A phenylalanine on a helix of the target, a bacterial DUF2249 domain-containing protein, presents its ring to a helical minibinder. Nearby lie a pair of prolines and several aliphatic side chains, bordered by charged residues.

Target sequence: MALRWVESMNEIQLDNRGLHPPEPMIRILEALDNMNGPGKLTAIMERQPRFLFPELETRGLRYTCEPNGEGYLLTVERDA

Starting binder: QQELKELLKKMAKLLKELKNKDLSPKIKSFFKRMFEQMKKKIESGEDEDPEEVEDAFDAMKSLSKNR

Computed backbone of the complex, before any changes:
């Protein structure tokens, strides 16, 4: 039974606190570019990456960005 | 309005400099798309948050300096 292998194949966690723009967005995009196949990226952000959302949509990626403490937690998923 | 158009001109120059930087084509395309979206909003007369335009300019300027 391989119930968890797909969801754990590519998991990337980034902490983008303390970085100056545009470095948080670049780190996210570089991590997504290096993700071979389906996977999930989460990133701790100090602010909403508003310019990133249209780019994620252009790439066909699902995402959420929800308040998390004083900042935000961004989740990006790539399907198979 | 006029200040936002001047920022767009400066960003267009920074975008040209970005073509020669050691960044992936996909990241370069992201900054190009970001610029085009802001340009479209400003030229159409839509209200655009000046702070967001300045943030985009600062990001591109920092990228040009540090890469």
């Amino acid at each position: 039974m391989a119930l968890r292998w797909v969801e754990s194949m590519n998991e990337i966690q980034l902490d983008n606190r303390g970085l100056h723009p545009p470095e948080p967005m670049i780190r996210i995009l570089e991590a997504l570019d290096n993700m071979n196949g389906p996977g999930k990226l989460t990133a701790i952000m100090e602010r909403q990456p508003r310019f990133l959302f249209p780019e994620l949509e252009t790439r066909g990626l699902r995402y959420t960005c929800e308040p998390n403490g004083e900042g935000y937690l961004l989740t990006v998923e790539r399907d198979a | 309005q006029q200040e936002l158009k001047e920022l767009l001109k400066k960003m267009a120059k920074l975008l040209k400099e970005l073509k020669n930087k050691d960044l992936s084509p996909k990241i370069k395309s992201f900054f190009k798309r970001m610029f085009e979206q802001m340009k479209k909003k400003i030229e159409s007369g839509e209200d655009e948050d000046p702070e967001e335009v300045e943030d985009a300019f600062d990001a591109m300027k920092s990228l040009s300096k540090n890469r």

All structures and effects described here are computational predictions, not measurements.

The first mutant, F30Y+R33K, alters two residues of binder helix 2. Phe30 rests against the target's Met25, Leu29, Phe51 and Glu55, while Arg33 forms a salt bridge with that glutamate, close to the like charge of target Arg59. With these changes, the predicted association seems to deteriorate sharply. No reliable pose emerges, and the effects of the added hydroxyl and the shorter cation cannot be separated.

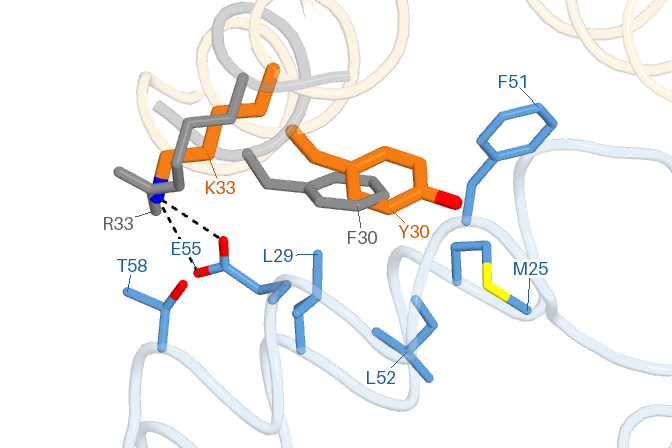
F30Y+R33K near target Met25, Leu29, Phe51 and Glu55, with old side chains gray, new ones orange and target residues blue. These views use one predicted model apiece and draw its polar contacts as dashes; the discussion ignores those that don't recur across predictions.

F30L replaces the same ring, in its largely nonpolar niche, with an aliphatic side chain. The expected effect on affinity is strongly detrimental. Again the binder has no dependable placement, which suggests that hydrophobicity alone cannot stand in for the size and flat shape of phenylalanine.

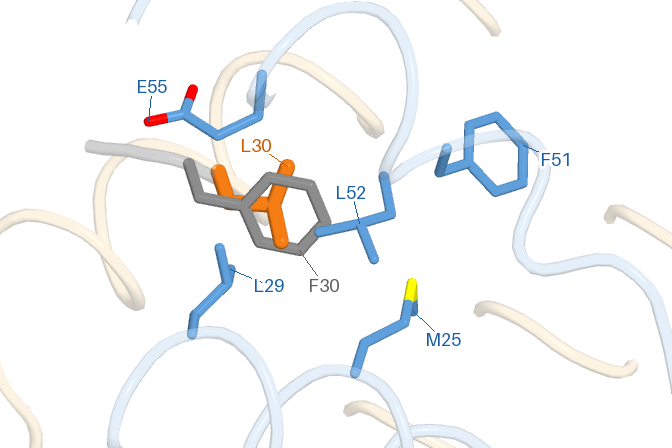
F30L beside target Met25, Leu29 and Phe51.

I27V trims a methyl group from binder Ile27, which lies across the target's Ile26, Leu29 and Glu30. In this binder, the change reduces predicted binding. Valine reaches only Ile26, and new contacts elsewhere, including a hydrogen bond from binder Ser62 to the backbone of target Pro21, apparently do not make up for it.

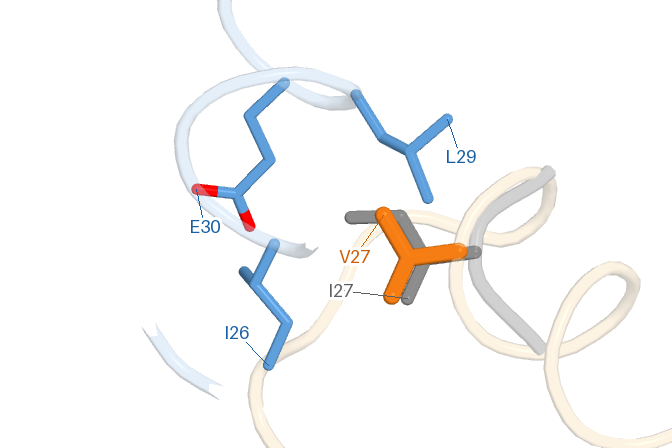
I27V beside target Ile26, Leu29 and Glu30.

F30R+M38Y changes two binder residues that both touch target Phe51. Scoring this mutant suggests much poorer binding. No credible complex is found. A charge among nonpolar side chains is a plausible cause, but the bulkier residue at 38 may contribute.

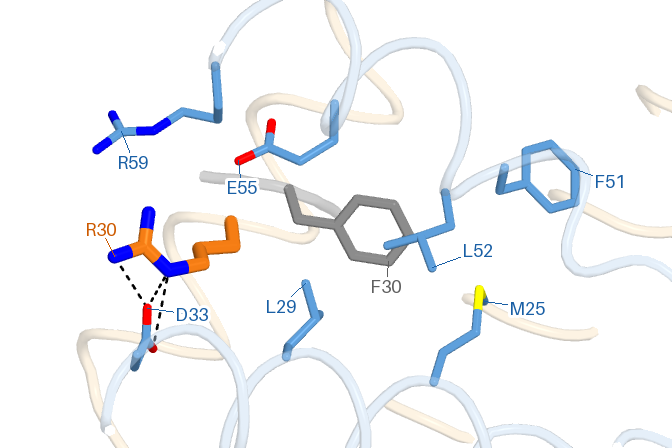
The F30R change near target Met25, Leu29, Phe51 and Glu55.

R67Q neutralizes the binder's terminal arginine, the salt-bridge partner of target Glu23. Introduced into the best design so far, still the starting sequence, it produces a loss in predicted binding. Glutamine makes no lasting contact. Although binder Asp55 now pairs with target Arg47, the original bridge appears to be worth more.

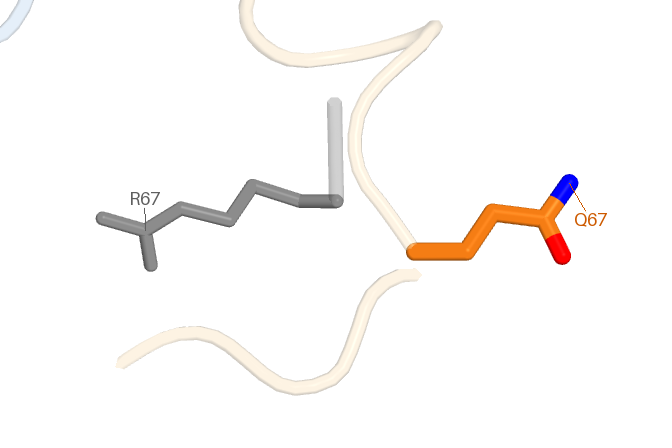
R67Q, with the old binder laid onto the new pose and no target residue near enough to draw.

F30H puts a smaller, more polar ring in place of the one between target Met25, Leu29, Phe51 and Glu55. The prediction is a probable impairment. Histidine keeps a recognizable pose but loses touch with Phe51, so a flat ring seems to supply only part of what this niche needs.

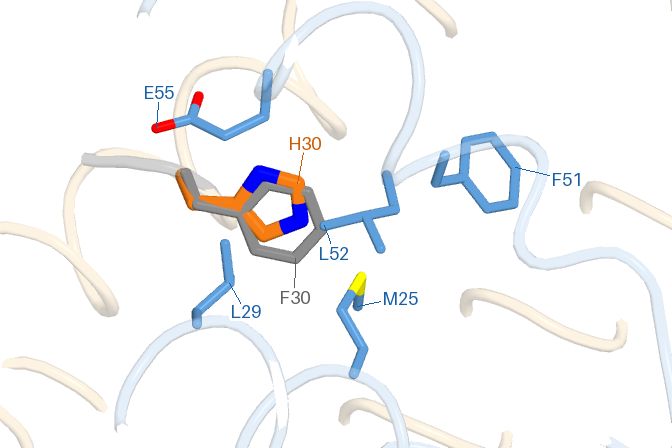
F30H among target Met25, Leu29, Phe51 and Glu55.

F31W+R33Q enlarges binder Phe31, which covers target Pro22 and Ile26, and removes the charge that pairs with target Glu55. The modelled association seems to deteriorate greatly. With no trustworthy pose to inspect, crowding by tryptophan and loss of the salt bridge both remain possible explanations.

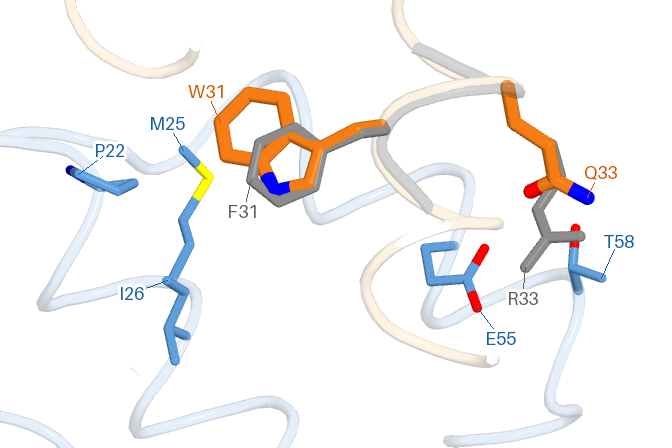
F31W+R33Q near target Pro22, Ile26 and Glu55.

D55E lengthens Asp55, a residue of binder helix 3 with no steady hold on the target. The expected effect on affinity is strongly beneficial. The glutamate forms a salt bridge with target Arg50 and lies against Phe51; the extra methylene probably provides both reach and nonpolar surface. Binder Asp49 also pairs with Arg50, while binder Glu52 trades its own bridge for packing on Arg50 and Phe51. This mutant becomes the best design so far.

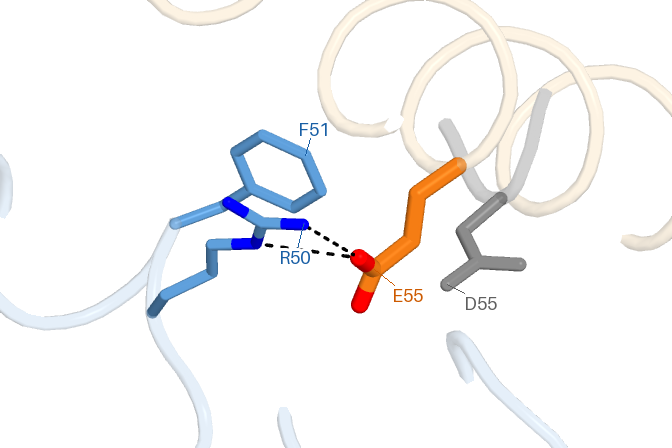
D55E beside target Arg50 and Phe51.

F30Y, now alone and on the D55E background, adds a hydroxyl to the ring that meets target Met25, Leu29, Phe51 and Glu55. In this binder, it greatly reduces predicted binding. Tyrosine keeps those neighbors and adds target Leu52, but binder Asp49 and Glu55 lose their bridges to Arg50. Accommodating the hydroxyl may shift the binder enough to disturb the other helix.

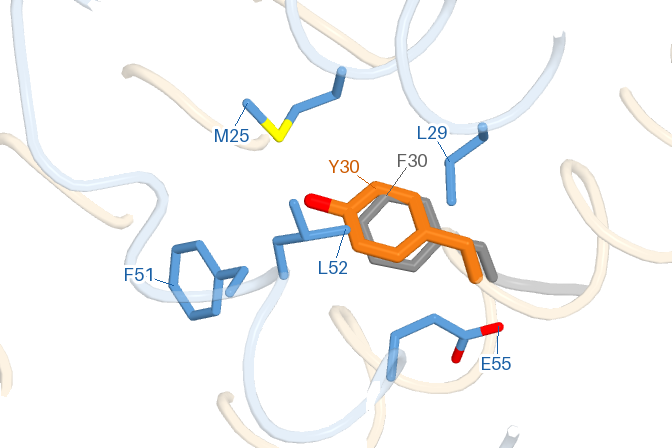
F30Y among target Met25, Leu29, Phe51 and Leu52.

F31M exchanges the binder ring over target Pro22 and Ile26 for a flexible chain. Scoring it suggests far poorer binding. Methionine leaves Pro22 and only grazes Ile26. Aromatic faces stack well on proline, an interaction that a narrow thioether probably cannot replace.

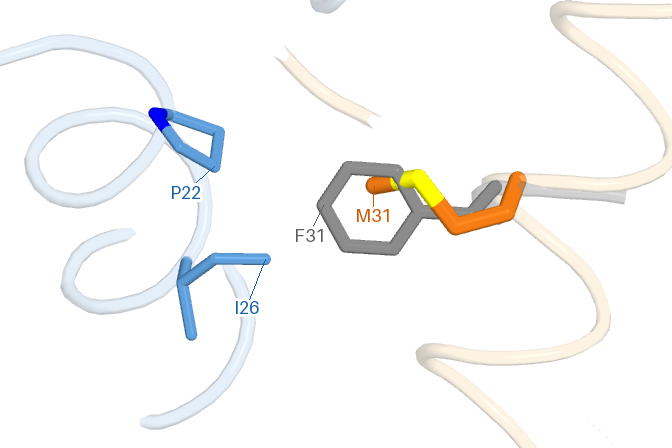
F31M beside target Pro22 and Ile26.

I27R places a long cation where isoleucine touches target Ile26, Leu29 and Glu30. Introduced into the best design so far, it produces a large loss in predicted binding. The complex no longer has a well-defined pose. Despite the acid nearby, this position seems to depend on nonpolar packing, as the valine mutant also implied.

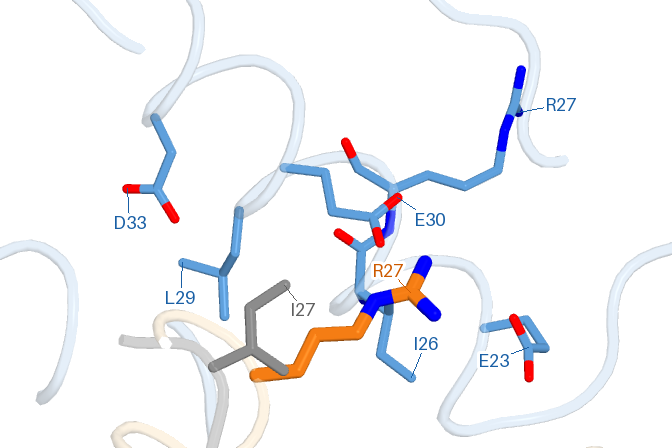
I27R, laid onto the earlier design's pose, near target Ile26, Leu29, Glu30 and Asp33.

L23I+A56G changes binder Leu23, a loop residue without a steady target contact, and binder Ala56, whose methyl group rests on Phe51. The model points to a probable impairment. Ile23 likewise stays clear of the target, and Gly56 hardly meets Phe51. Lost packing and glycine's low helix propensity are likely causes, though neither change is tested alone.

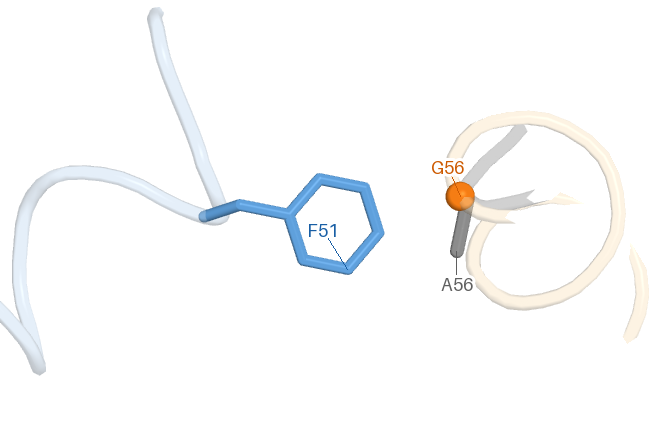
The A56G change beside target Phe51.

F30I offers a β-branched side chain to the niche that phenylalanine fills between target Met25, Leu29 and Phe51. With it, the predicted association seems to deteriorate markedly. Isoleucine touches only target Glu55, and binder Phe31 slips from Ile26 toward Met25. The ring at 30 therefore appears to position its neighbor as well.

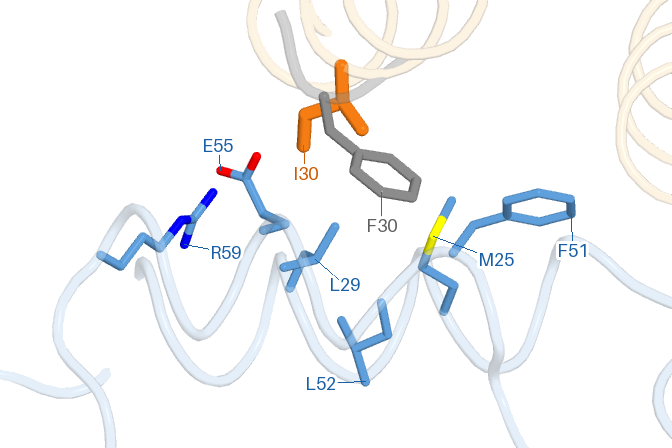
F30I near target Met25, Leu29, Phe51 and Glu55.

K26S shortens binder Lys26, which leans on target Asp33 from helix 2. The expected effect on affinity is beneficial. Serine hydrogen-bonds to both Asp33 and Arg59 of the target. A hydroxyl can donate and accept, so it probably suits this mixed pair of charges better than a cation does. The change joins D55E in the best design so far.

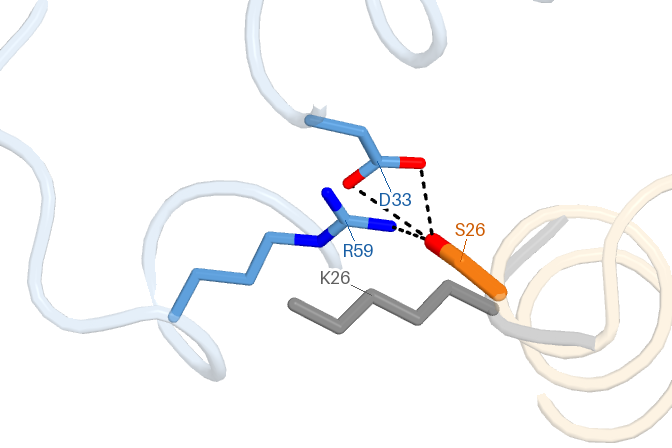
K26S beside target Asp33 and Arg59.

E52D removes a methylene from binder Glu52, which lies against target Arg50 and Phe51. In this binder, it reduces predicted binding. Aspartate forms a salt bridge with Arg50, but the packing disappears, as does the bridge from binder Asp49. The mutant seems merely to swap one ion pair for another while giving up buried surface.

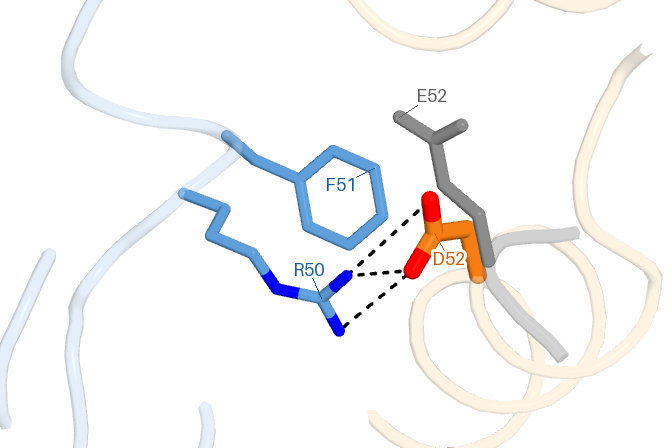
E52D beside target Arg50 and Phe51.

R33Y substitutes an aromatic ring for the binder arginine that pairs with target Glu55 near Arg59. Scoring it suggests much poorer binding. Tyrosine settles on target Pro54 without replacing the salt bridge; binder Phe31 leaves Ile26, and binder Glu55 switches from target Arg50 to Arg47. The ion pair may help keep the whole interface in register.

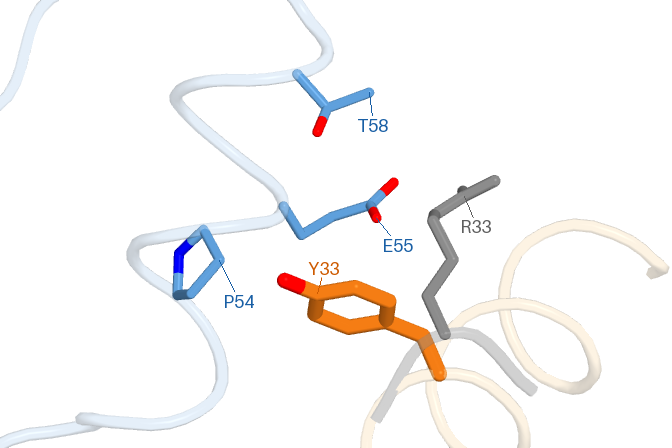
R33Y near target Pro54, Glu55 and Thr58.

M34I+A59L changes binder Met34, which touches target Phe51, and binder Ala59, which by now only brushes Pro22. Introduced into the best design so far, the pair produces a gain in predicted binding. Ile34 stays on Phe51, Leu59 spans target Pro21, Pro22, Met25 and Phe51, and binder Phe30 extends to Leu52. Leucine plausibly fills a gap, but the two changes must share the credit. Both are kept.

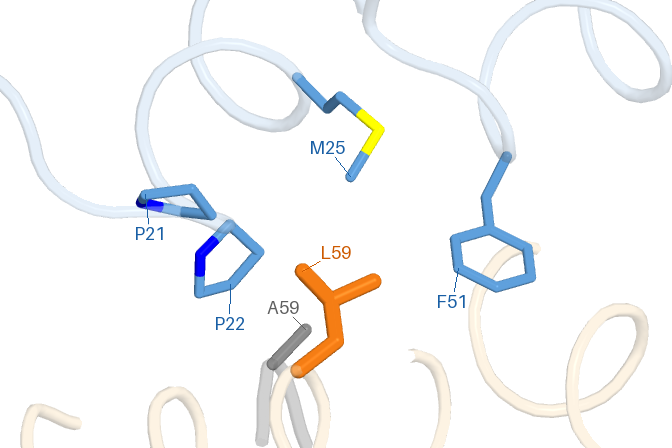
The A59L change among target Pro21, Pro22, Met25 and Phe51.

The best design overall carries K26S+M34I+D55E+A59L. It has a confidently modelled interface and is predicted to bind far better than the starting sequence.

Final binder: QQELKELLKKMAKLLKELKNKDLSPSIKSFFKRIFEQMKKKIESGEDEDPEEVEEAFDLMKSLSKNR

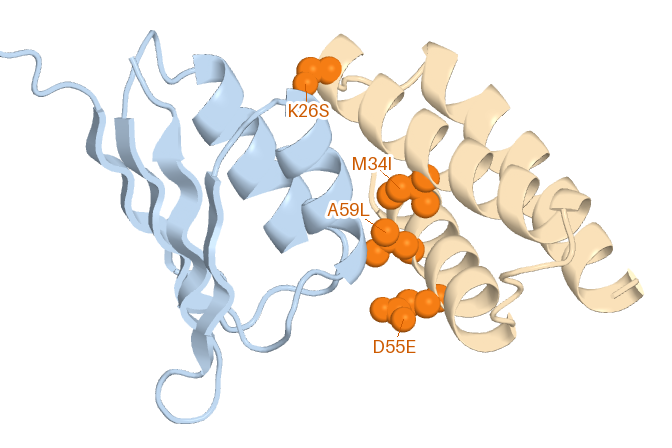
The final complex, with the target pale blue, the binder pale orange and the changed side chains as orange spheres.

For this target, the predictions favor a close-fitting nonpolar core. Binder position 30 calls for phenylalanine against target Met25, Leu29 and Phe51, position 31 for phenylalanine over Pro22 and Ile26, and position 27 for isoleucine. Binder Ile34, Met38, Ala56 and Leu59 complete the cover of target Phe51, with Leu59 also reaching the prolines.

At the rim, they favor polar residues of suitable length: glutamates at binder positions 52 and 55 beside target Arg50, arginines at 33 and 67 for target Glu55 and Glu23, and serine at 26 between target Asp33 and Arg59. They disfavor shrinking the core side chains, putting a hydroxyl or charge among them, shortening those glutamates, and giving up either arginine's salt bridge.